Side-chain changes in a minibinder against a DUF2493 protein

The target is a bacterial DUF2493 domain-containing protein, and the sequence used may be one domain of it. The site is a patch of helix and loop beside two strands.

Target sequence: MRWIGISGTWRTTNGDVERDVRASVRAILAEGNGIIAGGATGVDYFATDEALKLASDGTRIQVVLPSTMENYIAHLQAWADGYDTGDPSVQRGAIDRLVDQLNGLRKINPASVIEGPAVPALDICQKDYDARNTVVAAMSDEIVAFQVNKSTGTQDTIDKAQQAGKKATVFSYSVAQDKTYGKLKPKF

Starting binder, 65 residues: MRRRSDYFHLVFQSRDGRFVVVLMRDIETGEFFLFFRFGNRMSSRRITRRERLLILLFARRYLSR

A model of the two together, with the target as the first chain:
């Protein structure tokens, strides 16, 4: 079994991005392979969701987190609460679905959740996500990336895989500026 | 409380990519962390300084960076 890393935007997506992520995951699993994802909203969420629909025992999925699952969920919930934003309702919906996905995956197959160092929820920052991306690139046999608007976070994972001599397939998108919700956003 | 998470990491792997070791050290706290792949199995755990030394000796002998 090969493990294919999925990388892409956490924030700005559209129907084309989601369609292509889900189609790629279906193709990967149809070939007898598994996926590795980063446990974020957006591309990661679509990839994990599709893989769970096709392999509901959770054996074809690995999710790498920037901290322990408990601390990462608390981090996401603090963000979803809109602590420093005016209207968290759209942000909360996406975060709630992600938290449900992560909890469900751990219940189905605890071995599929690869935790990072125990960074406290309020201290999780870009360096922890960068370290998470290093692990995704190192553990994957190749990468499929869904890069929106020349995202630098997606480019970081692409670069790490290529520097390790691994194949990186990149789908590129120009998505009309979506409204970024909230003043307090995760920094990826 | 301010957060200064920063990491030093080393990556070792077999030629076929089926065995992978990622050693991380939190520069601020000095704690060591391991991610590993063994075939189709992947895991992570906090490790001691002694465990890190033994894993590093193994990785340098049998795996490449």
């Amino acid at each position: 079994m090969r493990w294919i890393g999925i990388s892409g935007t956490w924030r700005t997506t559209n129907g084309d991005v989601e369609r292509d992520v889900r189609a790629s995951v279906r193709a990967i699993l149809a070939e007898g392979n598994g996926i590795i994802a980063g446990g974020a909203t957006g591309v990661d969420y679509f990839a994990t969701d599709e893989a769970l629909k096709l392999a509901s025992d959770g054996t074809r999925i690995q999710v790498v987190l920037p901290s322990t699952m408990e601390n990462y969920i608390a981090h996401l919930q603090a963000w979803a609460d809109g602590y420093d934003t005016g209207d968290p309702s759209v942000q909360r919906g996406a975060i709630d679905r992600l938290v449900d996905q992560l909890n469900g995956l751990r219940k189905i197959n605890p071995a599929s959740v690869i935790e990072g160092p125990a960074v406290p929820a309020l201290d999780i920052c870009q360096k922890d996500y960068d370290a998470r991306n290093t692990v995704v690139a190192a553990m994957s046999d190749e990468i499929v990336a869904f890069q929106v608007n020349k995202s630098t976070g997606t480019q970081d994972t692409i670069d790490k895989a290529q520097q390790a001599g691994k194949k990186a397939t990149v789908f590129s998108y120009s998505v009309a500026q979506d409204k970024t919700y909230g003043k307090l956003k995760p920094k990826f | 409380m301010r957060r200064r998470s920063d990491y030093f990491h080393l990556v070792f792997q077999s030629r076929d990519g089926r065995f992978v070791v990622v050693l991380m050290r939190d520069i601020e706290t000095g704690e060591f962390f391991l991610f590993f792949r063994f075939g189709n199995r992947m895991s992570s755990r906090r490790i001691t300084r002694r465990e890190r030394l033994l894993i590093l000796l193994f990785a340098r002998r049998y795996l490449s960076r």

The binder lays a four-stranded sheet against the target's I114 to P120 loop, the helical face from D123 to M139, and nearby W3, I36, Q62 and D141. All structures and shifts in binding here are computed, not measured. Each mutant is compared with its parent, the best design up to that point.

The first mutant carries F33->Y in binder strand 3, where phenylalanine rests on target G116 and P117. Its predicted affinity declines sharply. No reliable pose emerges, and the parent's contacts do not explain why one hydroxyl costs so much.

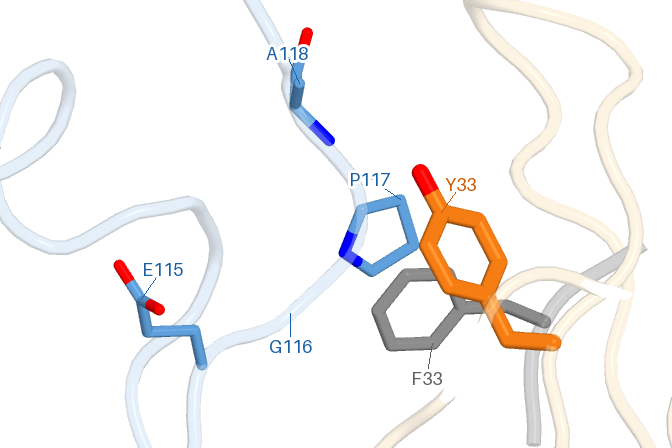
F33->Y overlaid on the parent pose near target E115 to A118, with the old side chain gray, the new one orange and target residues blue. In every panel, a dashed line is a polar contact in that particular model; some don't hold up in repeat predictions, and the text doesn't count them.

On the same strand, F35->A replaces a ring lying against target I114, G116 and V135. Placed in the parent, it shifts modeled binding very unfavorably. Alanine retains only V135, which binder M24 now also touches. A methyl group is probably too small to bridge the target's loop and helix.

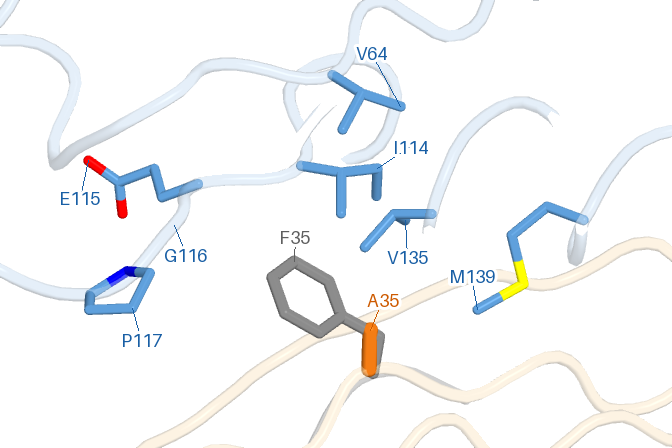
F35->A with target I114, G116, V135 and their neighbors.

The next mutant combines M24->E, R37->Q, G39->S and M42->W. In the parent, M24 in strand 2 touches target A131, and R37 in strand 3 forms a salt bridge with D141 and a hydrogen bond to the M139 backbone. Loop residue G39 grazes target W3, while M42 in strand 4 contacts W3, I36, Q62 and M139. The model suggests that this set loosens binding. The binder docks differently, with E24 at target T134 and K160, Q37 on V135 and M139, S39 skimming I114, and W42 against the I114 to P117 stretch, L65 and nearby helix. These contacts apparently do not make up for those lost, though no single change can be blamed.

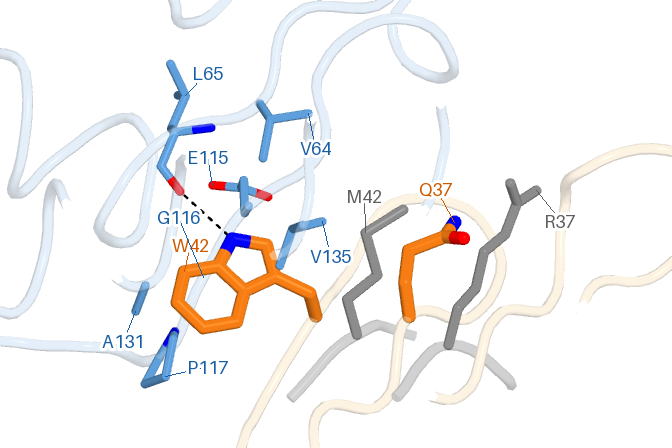
M42->W and R37->Q, with the designs superimposed, near target L65, E115 to P117 and V135.

H9->Q alters a strand 1 histidine that leans on target T134. With it, the binder is predicted to bind far less tightly, and its placement becomes uncertain. The flat ring may fit against the threonine better than a flexible amide does.

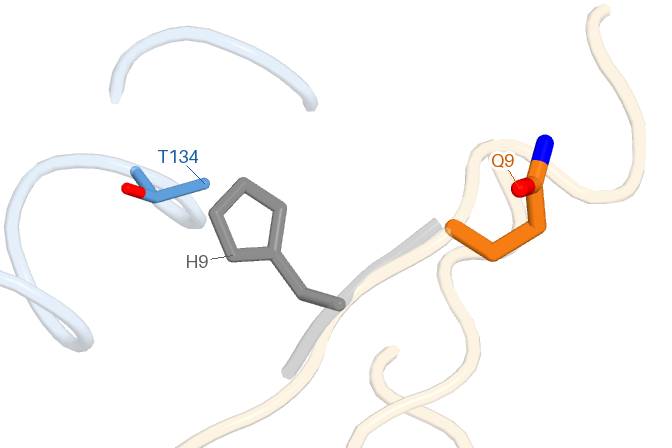
H9->Q overlaid on the parent pose beside target T134.

F35->L puts a branched aliphatic group in place of the ring on target I114, G116 and V135. Computed affinity falls steeply, and the complex has no dependable pose. Taken with the alanine result, this suggests that the position needs phenylalanine's size or flat shape as well as its hydrophobicity.

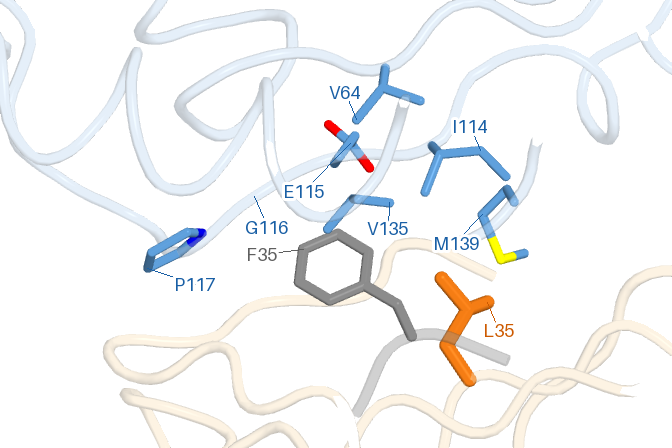
F35->L with target V64, I114 to P117, V135 and M139.

R37->W exchanges the arginine that engages target D141 and the M139 backbone for an indole. It shifts predicted binding strongly for the worse, leaving the docking unresolved. Tryptophan cannot form the salt bridge, which is a likely part of the cost.

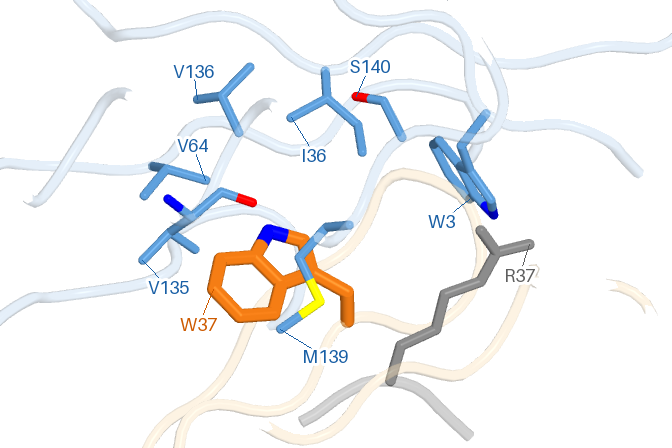
R37->W overlaid on the parent pose near target W3, V135, M139 and S140.

R37->P places proline at that same link to D141 and M139. The model indicates much looser binding and gives no trustworthy pose. Proline can make neither of arginine's polar contacts, and it may also distort the strand.

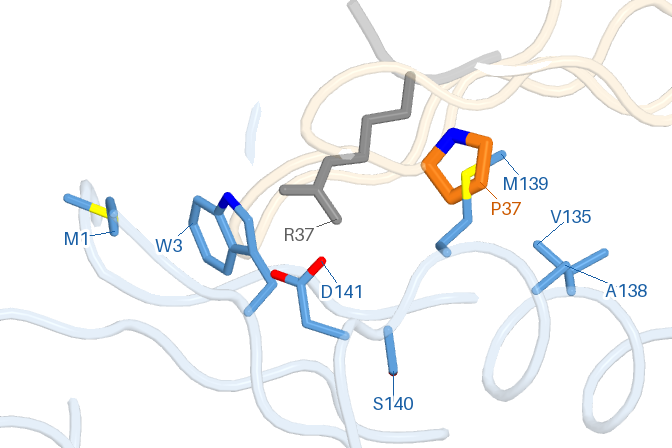
R37->P overlaid on the parent pose near target A138 to D141.

Q13->V changes a strand 1 glutamine that only brushes target A138, A164 and K166. The binder is expected to hold the target much less tightly. It takes up another pose, with valine on T134. Glutamine's faint contacts do not account for a loss this large.

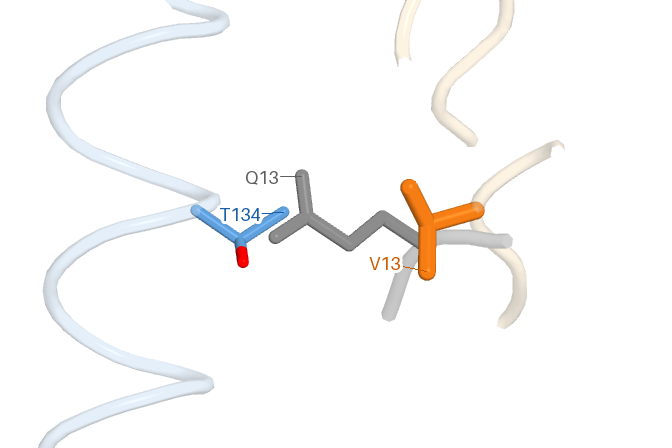
Q13->V, with the designs superimposed, beside target T134.

H9->D introduces an acid where histidine meets target T134. Predicted affinity drops a long way. The binder shifts, and aspartate finds no lasting partner. Since neutral glutamine also fares poorly, losing the ring is a simpler explanation than gaining a charge.

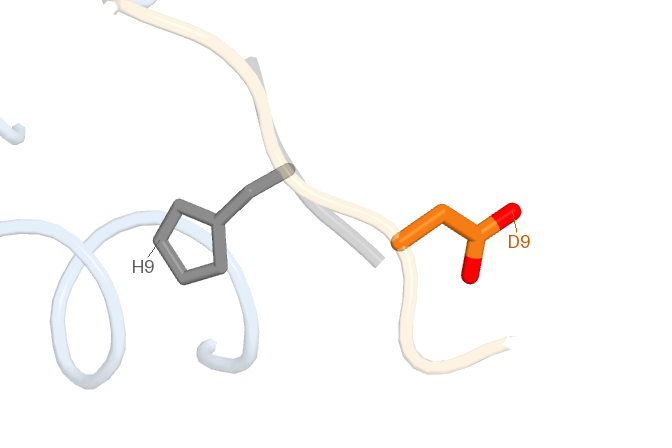
H9->D, with the designs superimposed and no target residue close enough to draw.

D26->M replaces a strand 2 aspartate that has no persistent target contact. In the parent, it shifts modeled binding favorably. Methionine settles on target P117, which binder Y7 no longer touches. A flexible nonpolar chain probably suits this hydrophobic loop better than a carboxylate. The mutant becomes the parent.

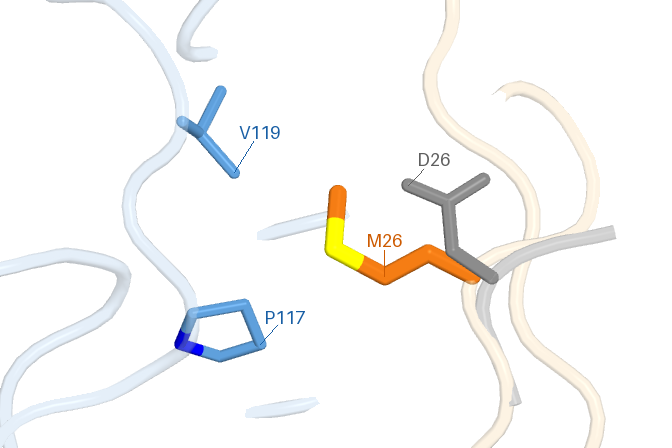
D26->M beside target P117 and V119.

M24->W, F35->W, R37->K and M42->V come next, together. M24 touches target A131, F35 covers I114, G116 and V135, R37 bonds to M139 and D141, and M42 meets W3, I36 and Q62. The calculation suggests that the combination greatly loosens binding, and no credible pose results. Two larger rings may crowd the interface while the shorter side chains lose reach, but the effects cannot be separated.

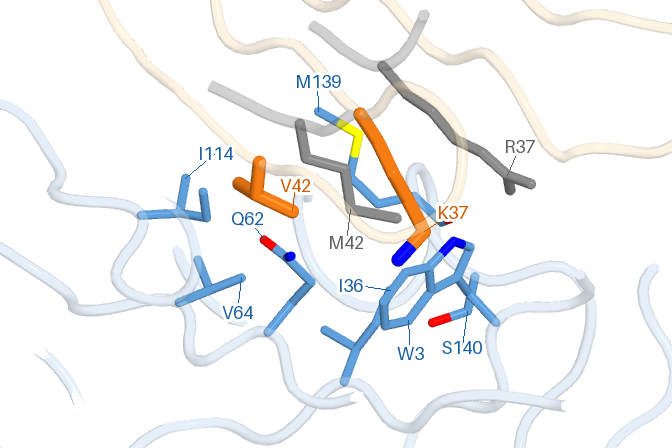
M42->V and R37->K overlaid on the parent pose near target W3, I36, Q62 and M139.

Another mutant joins Y7->T, F33->D, F35->I and R37->I. Y7, in strand 1, lies along target K127, D128 and A131 and hydrogen bonds to D128. F33 sits on G116 and P117, F35 on I114, G116 and V135, and R37 at M139 and D141. The binder is predicted to bind far more weakly, without a settled pose. Removing three rings and a salt bridge at once plausibly leaves too little to hold it.

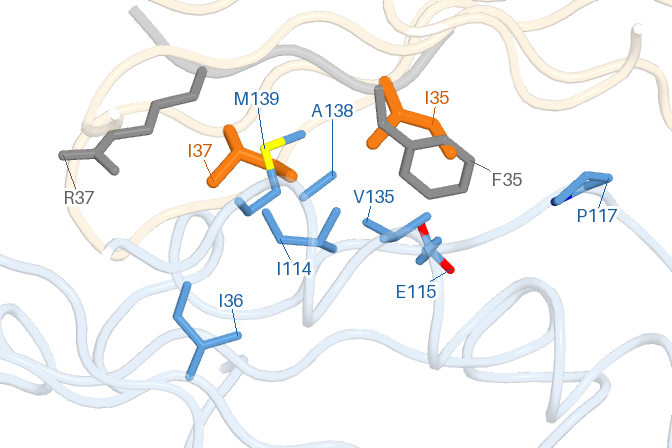
F35->I and R37->I overlaid on the parent pose near target I114, P117, V135 and M139.

F33->Y is now made in the parent carrying M26, where phenylalanine still rests on target G116 and P117. Computed affinity holds about steady. Tyrosine keeps P117 but not G116. The contrast with the starting design suggests that M26, touching the same proline, helps the interface tolerate the hydroxyl. The parent is unchanged.

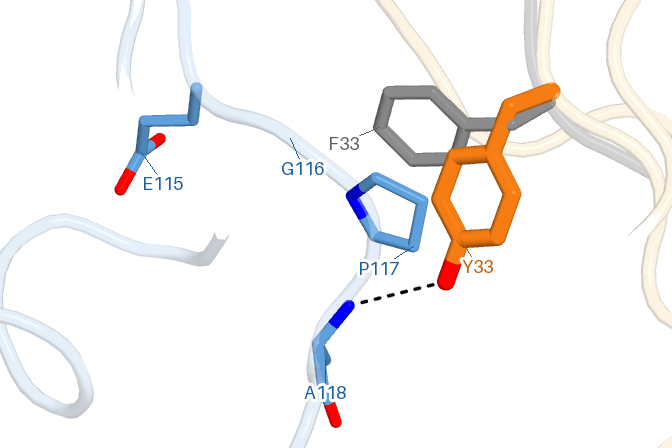
F33->Y beside target E115, G116, P117 and A118.

The following mutant combines F33->Y with F36->E, F38->N and M42->F. In strand 3, F33 contacts target G116 and P117, F36 grazes M139, and F38 has no consistent partner. M42 lies on W3, I36 and Q62. Together the changes shift predicted binding favorably. Y33 stays on P117 and hydrogen bonds to the A118 backbone, and F42 adds I114 and M139 to methionine's contacts. E36 and N38 remain at most marginal. Elsewhere, binder S5 and N40 gain hydrogen bonds to target D128 and W3, respectively, and Y7 regains P117. Fuller packing by F42 may contribute, but Y33 alone is neutral and the other changes are not isolated. All four pass into the new parent.

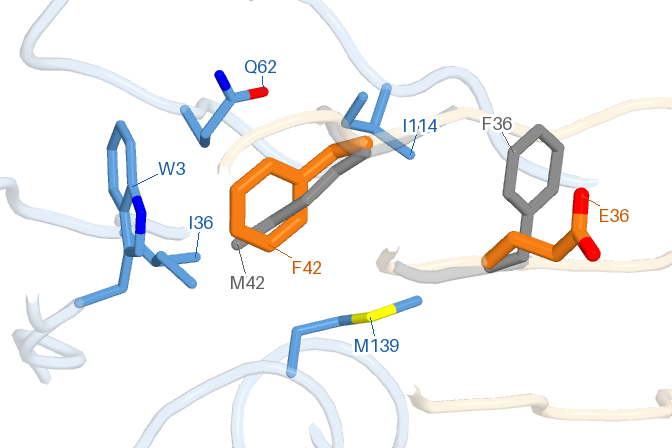
M42->F and F36->E with target W3, I36, Q62, I114 and M139.

R37->K keeps the positive charge at the contact with target D141 and the M139 backbone. The model suggests that it loosens binding drastically. The pose changes, and lysine lies on I114 and M139 with neither polar interaction. Charge alone seems insufficient, so arginine's reach and multiple hydrogen-bond donors probably matter.

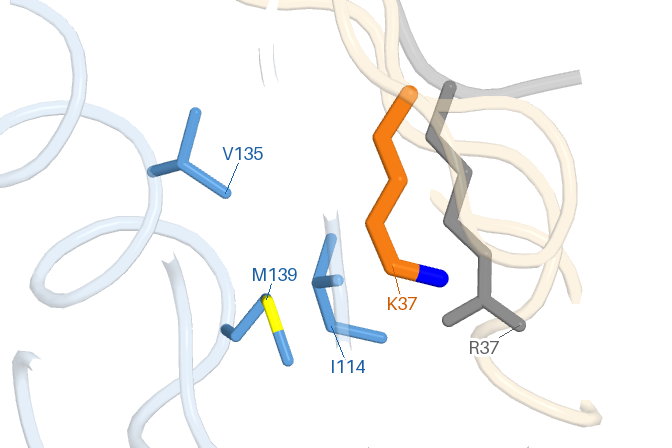
R37->K, with the designs superimposed, near target I114, V135 and M139.

The best design overall carries D26->M, F33->Y, F36->E, F38->N and M42->F. It is predicted to bind more tightly than the start, with a confidently modeled interface.

Final binder: MRRRSDYFHLVFQSRDGRFVVVLMRMIETGEFYLFERNGNRFSSRRITRRERLLILLFARRYLSR

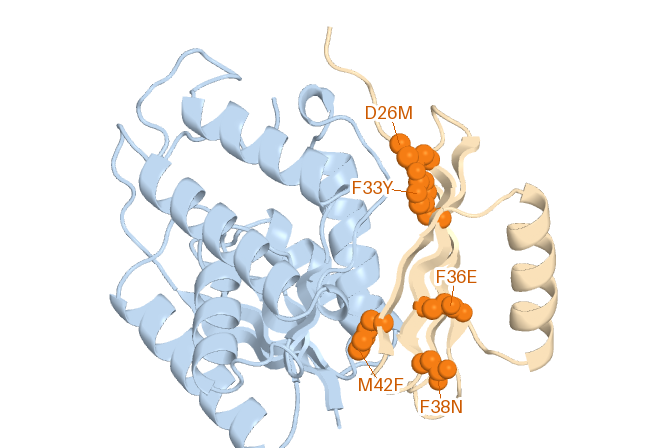
The whole final complex, with the target pale blue, the binder pale orange and side chains that differ from the start as orange spheres.

The predictions favor a binder with arginine at 37 to engage target D141 and the M139 backbone, phenylalanine at 35 across I114, G116 and V135, and histidine at 9 against T134. They also favor methionine over aspartate at 26, beside target P117 and V119. The best model adds Y7 at target D128, Y33 at P117 and A118, and F42 among W3, I36, Q62, I114 and M139, although support for these comes from contacts and combined changes. The computed results argue against smaller aliphatic side chains at 35, glutamine or aspartate at 9, valine in place of Q13, tyrosine at 33 without M26, and every tested replacement of R37, even lysine.